# Fitting a minibinder to a NeuD family acyltransferase

How does a small protein hold on to a surface that mixes oily side chains, charged groups and exposed backbone? Hydrophobic groups benefit from burial, while polar groups give up water at a cost unless they find a new partner. This site on a bacterial sugar O-acyltransferase, from the sialic acid O-acetyltransferase NeuD family, has both kinds of chemistry close together.

Target sequence: MAERERLLLVGSGGFGRVVSELARETYDCAFVDDGFEVGTVICDIPVAGHISDLEKLYESYHLLVVTIGNNKLRQHIYQQAMEIGYTFPNLISPSAYVSPYSKMGWGCVLLNNSLIQNGATVGNGVLLNPGVEVHHDSSVEDYALIYTNSVVRTYAKVGKRVRIGSNVTVSNEVIVGDDADIQNGETLF

Starting minibinder, 88 residues: GPRYSPHELEFLRDLAAVEDGDDENDVLILIYRIFSIPGVPFSIADIVRGDDEDVDGFNNNLSSDDRAEVVRLAREALAEYEASEAAQ

Structure prediction before any mutation:
Amino acid sequence: MAERERLLLVGSGGFGRVVSELARETYDCAFVDDGFEVGTVICDIPVAGHISDLEKLYESYHLLVVTIGNNKLRQHIYQQAMEIGYTFPNLISPSAYVSPYSKMGWGCVLLNNSLIQNGATVGNGVLLNPGVEVHHDSSVEDYALIYTNSVVRTYAKVGKRVRIGSNVTVSNEVIVGDDADIQNGETLF
Amino acid sequence: GPRYSPHELEFLRDLAAVEDGDDENDVLILIYRIFSIPGVPFSIADIVRGDDEDVDGFNNNLSSDDRAEVVRLAREALAEYEASEAAQ
């Protein structure tokens, strides 16, 4: 019987714990989290080290996903991990739908009922909370974080490291610049 | 017992040593590390705490002014700790 591949989850906060439920269906997981001593168990998953241990941990782990919500920090950790040699699987809920005609990078997390339509592009290290929709021919660039039930309408473009709150509509063809922080409930024109 | 563990003191000292011109991403990692410890000073936690809706409670939008203030507060916390140790 094949053993499950090992996966590091960098971040064991609320989001990291939610993501671990998805990841453990496929992977043998361990957390990396500077706030806990090595060996601490969170949701039946051990903390295997701190961020400074990533080179050492490469002896045992080759797959990694960053679940930290701060977009610049997530990008930076991915850059460090990439230099070491880690690769970054996508974690996609069974209830999410990703069009076979879409494009997606690495290290993305798509939670329950996420939707990526025909012709859409999703970059690297993107976090999509439940119910997020990326409509046809729209794009979401690297390290964006989109909260629950938000919609990126057709031909819209969401820049790098953008934070979009819950229940936001990014109207068709709207461009959201890099590093923008969009509040809950907004409709962008 | 001591206010900070040896590991927590290491993080606090690293943060207190940050200078203008240090790489912003390295500084951000240092701030995240100290935010994660149980003994983080309230004044620092208050600046770095994210919105109720941030997925891990860490502020997604720390400005350069916020980061500078955190460094200043880390220096104060370290000075208070050292003064407390000298008094014992």

All structures and substitution effects here are inferred from computational predictions, and none is measured. Each candidate makes one substitution in the baseline, the best design so far, and is compared with it.

## Helix 2 and the target surface beneath it

The binder's second helix runs across a target helix and a neighbouring acidic loop. On it, Leu28 rests against target Leu73. What does changing Leu28 to Val do?

Result: Predicted affinity is lower, and the starting design remains the baseline. The candidate has no reliable placement on the target, so its contacts cannot explain the loss. Valine's shorter reach and weaker preference for helices may matter in this starting interface.

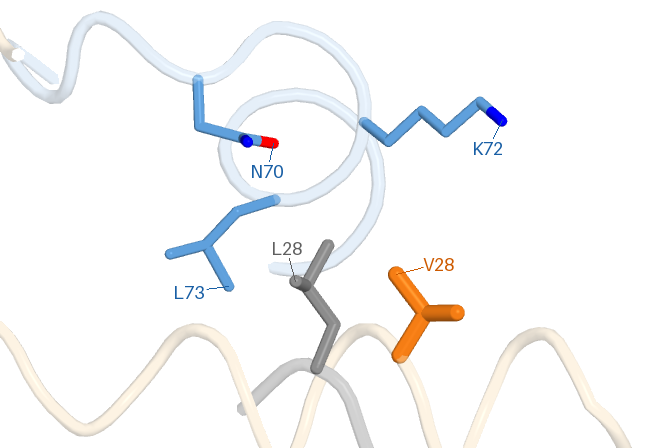
Binder Leu28 to Val, with the old side chain in gray, the new one in orange, and target Asn70, Lys72 and Leu73 in blue. The close-ups each come from a single predicted structure, whose polar contacts are dashed; the discussion ignores those that don't recur across predictions.

One turn earlier, binder Asn25 lies against target His76. How does Asn25 to Asp, which keeps the shape but adds a negative charge, compare?

Result: The substitution lowers predicted affinity and is dropped. The modelled binding position is uncertain. One possibility is that another acid is unwelcome in an already acidic stretch of the binder.

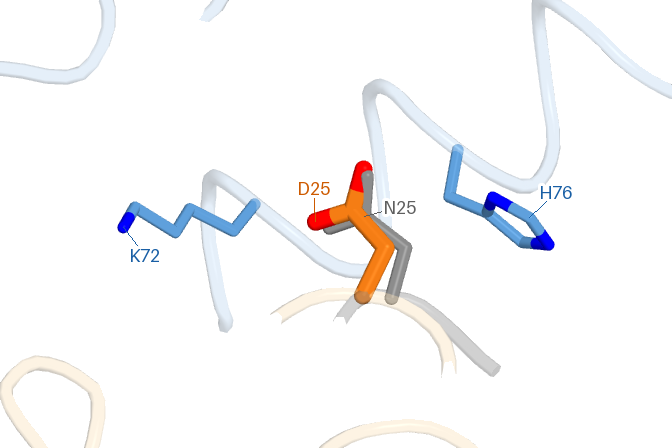
Binder Asn25 to Asp, beside target Lys72 and His76.

Binder Arg33 contacts Asp34 in the target's acidic loop. What happens with Arg33 to Met, a long but uncharged replacement?

Result: Predicted affinity falls, so arginine stays. No dependable arrangement of the complex emerges, but methionine plausibly suits an aspartate less well because it offers neither a positive charge nor a side-chain hydrogen bond donor.

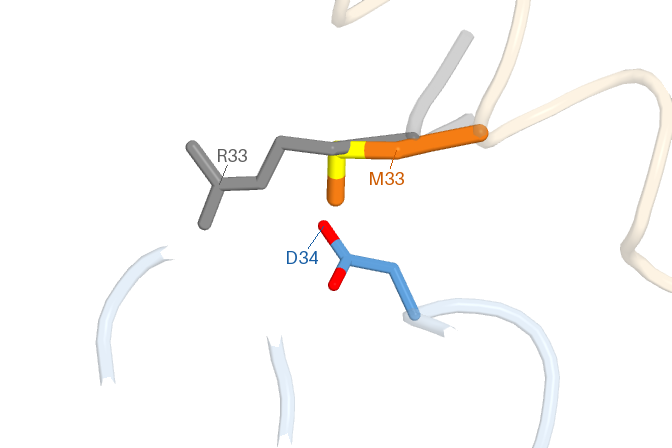
Binder Arg33 to Met, next to target Asp34.

Alanine is small and sits comfortably in helices. How does binder Leu28 to Ala fare at the contact with target Leu73?

Result: This candidate also has lower predicted affinity and is set aside, with its position on the target unresolved. Helix preference cannot explain both alanine and valine, which suggests that the starting interface depends on leucine's packing.

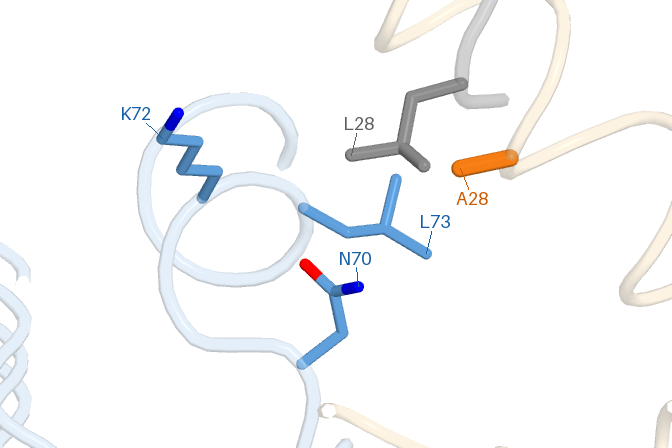
Binder Leu28 to Ala, with target Asn70, Lys72 and Leu73.

## The binder's acidic loop

Binder Glu53 sits in a loop and makes no consistent contact with the target. Does Glu53 to Gly, which removes the side chain and frees the backbone, make a difference?

Result: Predicted affinity is about the same, and the baseline keeps glutamate. Glycine finds no lasting partner either, so this side chain probably contributes little to the interface.

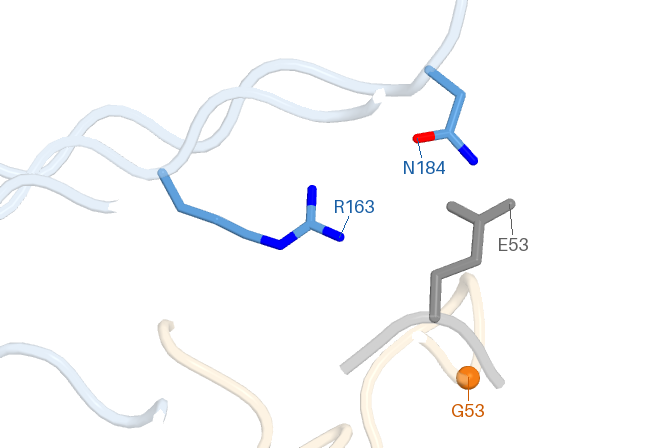
Binder Glu53 to Gly, with target Arg163 and Asn184.

## The contact face of helix 2

Toward the end of helix 2, binder Ser36 touches target Gly35. What is the effect of Ser36 to Asp?

Result: Predicted affinity is lower, and the substitution is discarded. The binder cannot be placed with confidence. Charge repulsion is a reasonable guess, since target Asp33 and Asp34 come immediately before that glycine.

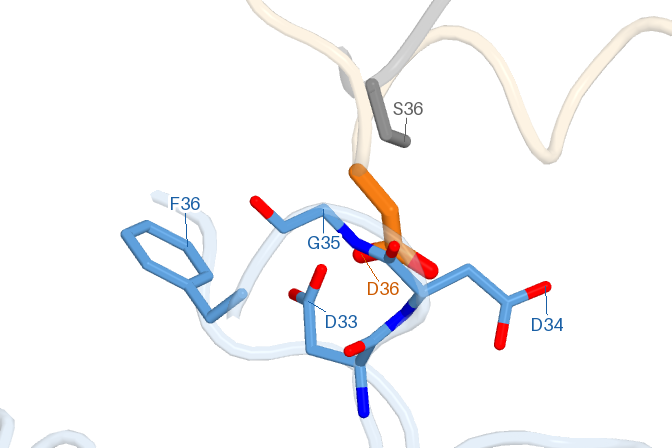
Binder Ser36 to Asp, overlaid on the baseline's pose, with target Asp33, Asp34, Gly35 and Phe36.

Binder Ile29 makes a hydrophobic contact with target Leu73. How does the interface respond to Ile29 to His?

Result: Histidine gives lower predicted affinity and is not kept. With no trustworthy geometry to inspect, the likely reason is chemical: a flat, polar ring is a poor substitute for a hydrocarbon against leucine.

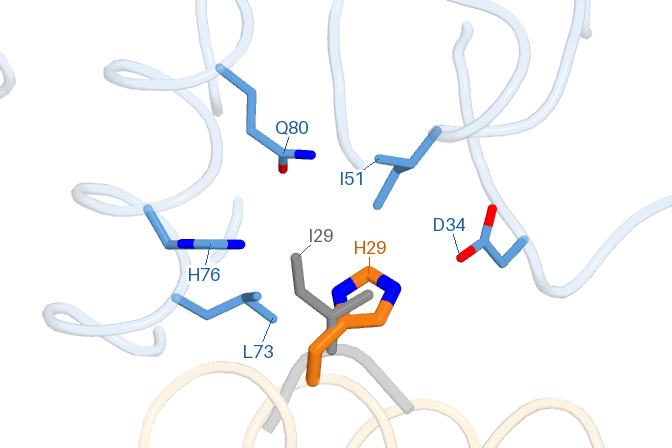
Binder Ile29 to His, with target Asp34, Ile51, Leu73, His76 and Gln80.

What about binder Ile29 to Asn, which puts a compact amide at the same contact with target Leu73?

Result: Again predicted affinity drops, the binding arrangement is unclear, and the baseline stands. Both polar replacements lose ground, suggesting that this position favors a nonpolar side chain.

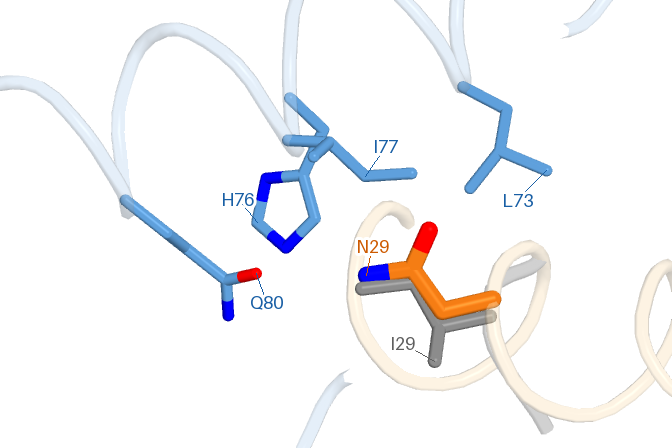
Binder Ile29 to Asn, superimposed on the baseline's pose, with target Leu73, His76, Ile77 and Gln80.

Binder Leu28 to Phe replaces the leucine touching target Leu73 with a larger, aromatic residue. What does the extra bulk do?

Result: It lowers predicted affinity, and leucine is retained. The complex is too uncertain to show whether the ring clashes. In the starting design, at least, leucine appears to fit better than the smaller or larger alternatives tried.

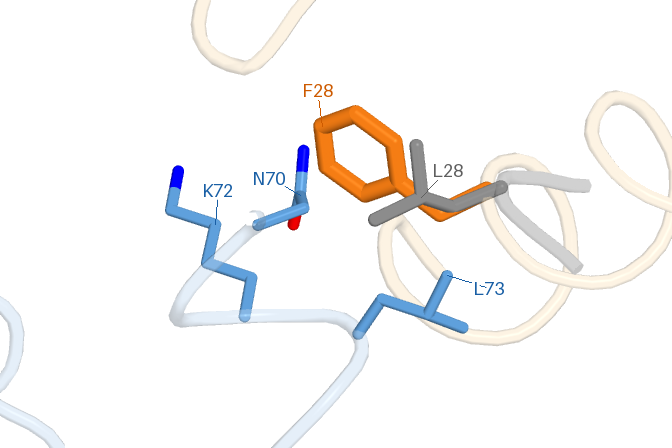
Binder Leu28 to Phe, near target Asn70, Lys72 and Leu73.

## Facing the target's aspartates

Binder Ser36 offers only a short side chain to target Gly35. What follows from Ser36 to Arg, which is long and positively charged?

Result: Predicted affinity is higher, and this candidate becomes the baseline. Arg36 forms a salt bridge with target Asp33, while Phe11 on the binder's first helix gains a contact with target Asp34. The opposite outcomes for aspartate and arginine at position 36 point to charge complementarity as the likely cause.

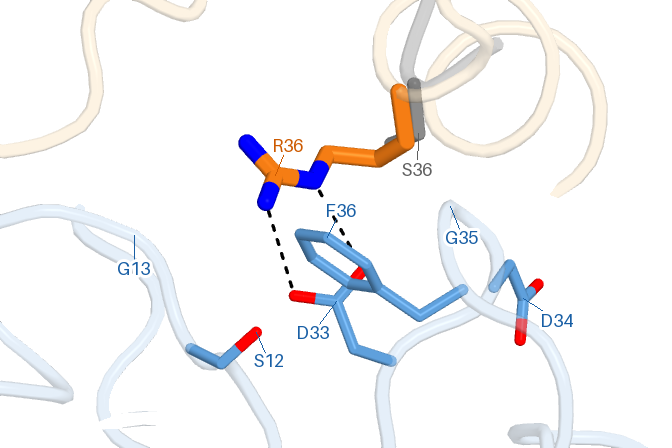
Binder Ser36 to Arg, with target Ser12, Gly13, Asp33, Asp34, Gly35 and Phe36.

With Arg36 in place, binder Phe11 leans against target Asp34. How does Phe11 to Ile compare?

Result: Predicted affinity rises, so Ile11 joins Arg36 in the baseline. Isoleucine keeps the contact with target Asp34, and binder His7 gains hydrogen bonds to that aspartate's backbone and side chain. Binder Arg33 also reaches target Ile51. Elsewhere, binder Asn60 loses its contacts with target Asn71 and Arg163, and binder Asn61 parts from target Asp181.

The smaller side chain may let helix 1 settle more closely against the acidic loop, a gain that seems to outweigh those losses.

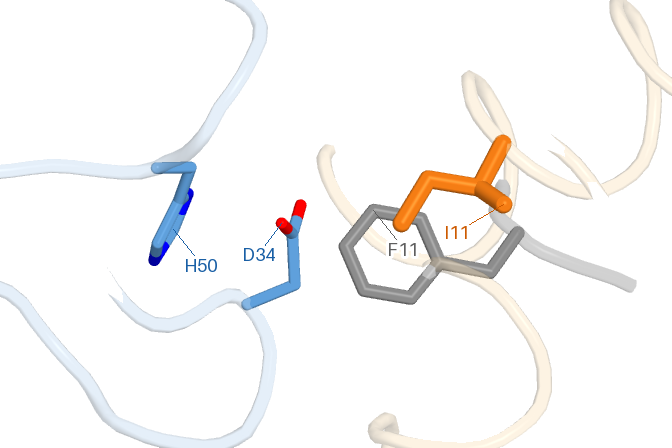
Binder Phe11 to Ile, beside target Asp34 and His50.

## The middle of helix 2

In the current baseline, binder Ile29 touches target Leu73, His76, Ile77 and Gln80. Does Ile29 to Leu, which keeps the size but moves the branch point, matter?

Result: Leucine gives higher predicted affinity and is carried forward. It keeps target Leu73, His76 and Ile77 as neighbours and trades polar Gln80 for hydrophobic Ile51. Farther away, the backbone of binder Glu53 gains a hydrogen bond to target Arg163, while binder Leu28 loses touch with target Lys72.

Taken with histidine and asparagine, this suggests that position 29 needs both hydrophobicity and a suitable shape. Leucine's greater preference for helices may also help.

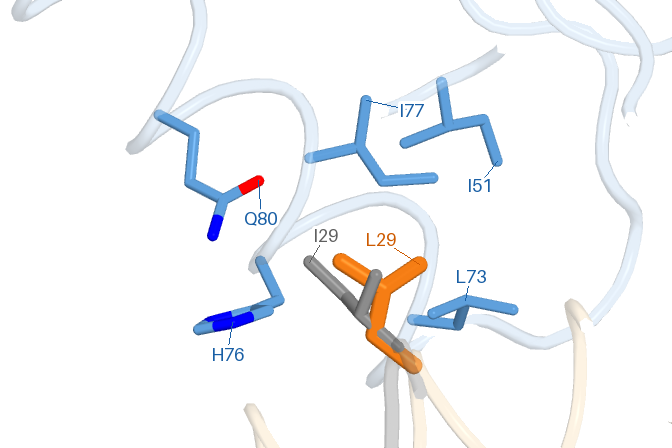
Binder Ile29 to Leu, among target Ile51, Leu73, His76, Ile77 and Gln80.

Binder Arg33 now lies against target Asp34 and Ile51, forming a salt bridge with the aspartate and a hydrogen bond with target Ser52. What does Arg33 to Gln, polar but neutral, do?

Result: Predicted affinity is lower, so the baseline keeps arginine. Glutamine touches target Asp34 and hydrogen bonds to it, but the salt bridge and the other two partners are gone. Binder Pro38 also loses target Gly35, and binder Glu53 loses its bond to target Arg163. New contacts from binder Leu28 to target Lys72 and from binder Asp54 to target Tyr147 apparently do not compensate. As with methionine, the missing positive charge is a likely cause.

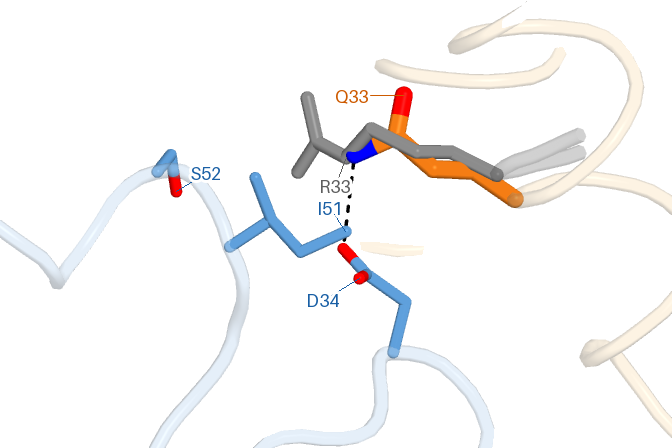
Binder Arg33 to Gln, with target Asp34, Ile51 and Ser52.

## Around target Arg163 and Leu73

In the binder's loop, Asp54 forms a salt bridge with target Arg163. What comes of Asp54 to Glu, which lengthens the side chain by one carbon?

Result: Predicted affinity is essentially unchanged, and aspartate stays. Glutamate makes the same salt bridge, which may explain the tie. Binder Glu53 loses its backbone bond to target Arg163, while binder Asn60 regains target Asn71 and Arg163, and binder Leu28 regains target Lys72.

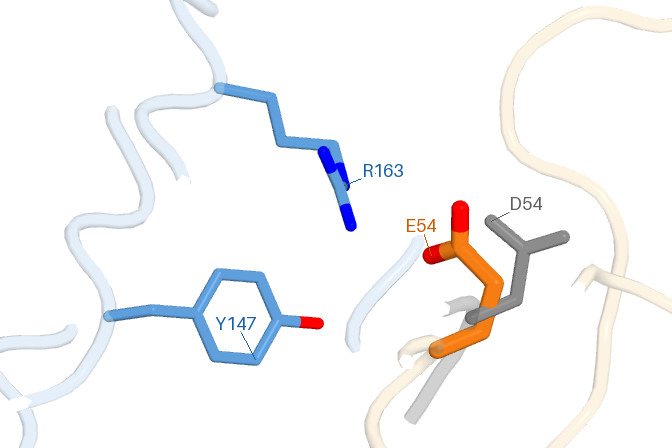
Binder Asp54 to Glu, near target Tyr147 and Arg163.

Binder Leu28 still rests on target Leu73. How does Leu28 to Ser, small and polar, fare?

Result: There is little change in predicted affinity, and the baseline stays as it is. Serine only grazes target Leu73. Binder Phe58 shifts from target Asn70 onto that leucine, and binder Asp54 loses its salt bridge with target Arg163.

Phe58 may cover for the missing packing, or the improved interface may depend less on position 28. Valine, alanine and phenylalanine were tested in the starting design, so this does not show that serine is better than they are.

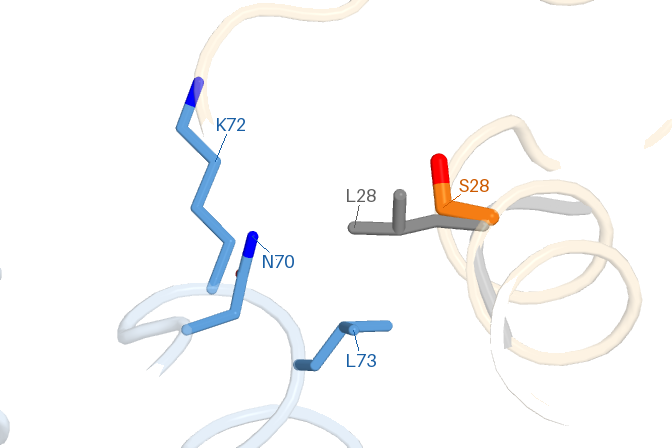
Binder Leu28 to Ser, with target Asn70, Lys72 and Leu73.

## The whole interface

The best design combines Phe11 to Ile, Ile29 to Leu and Ser36 to Arg. Its predicted affinity is far higher than that of the start, and its interface is modelled with confidence.

Best sequence: GPRYSPHELEILRDLAAVEDGDDENDVLLLIYRIFRIPGVPFSIADIVRGDDEDVDGFNNNLSSDDRAEVVRLAREALAEYEASEAAQ

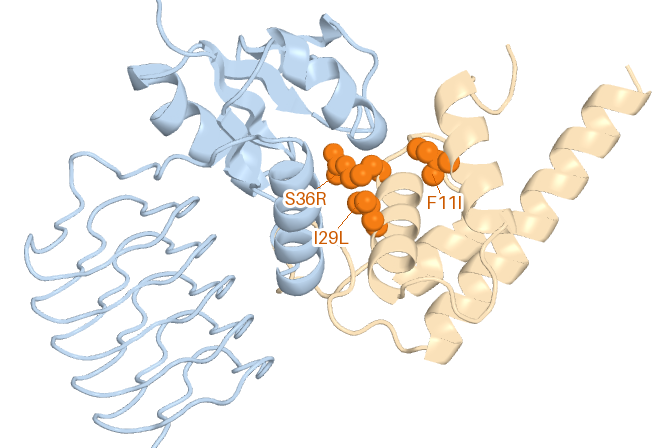
The final complex, with the target in pale blue, the binder in pale orange, and the substituted side chains Ile11, Leu29 and Arg36 as orange spheres.

The predictions favor a binder whose second helix presents two kinds of chemistry. Long, positive side chains suit the acidic loop, with binder Arg33 pairing with target Asp34 and binder Arg36 with target Asp33. Hydrophobic side chains suit the adjacent patch, where binder Leu29 meets target Ile51, Leu73 and Ile77. Binder Tyr32, never varied, shares that patch. On helix 1, isoleucine is preferred to phenylalanine at position 11.

The binder's loop extends the interface through Val55, also unvaried, which lies against target Phe15 and Tyr147. Nearby, the binder tolerates glycine at 53 and either acid at 54.

The changes to avoid in the binder, according to the predictions, are an aspartate at 25 or 36, a polar residue at 29, and a neutral replacement for Arg33. Leucine is the safest choice at 28, although serine is tolerated once the three favorable substitutions are in place.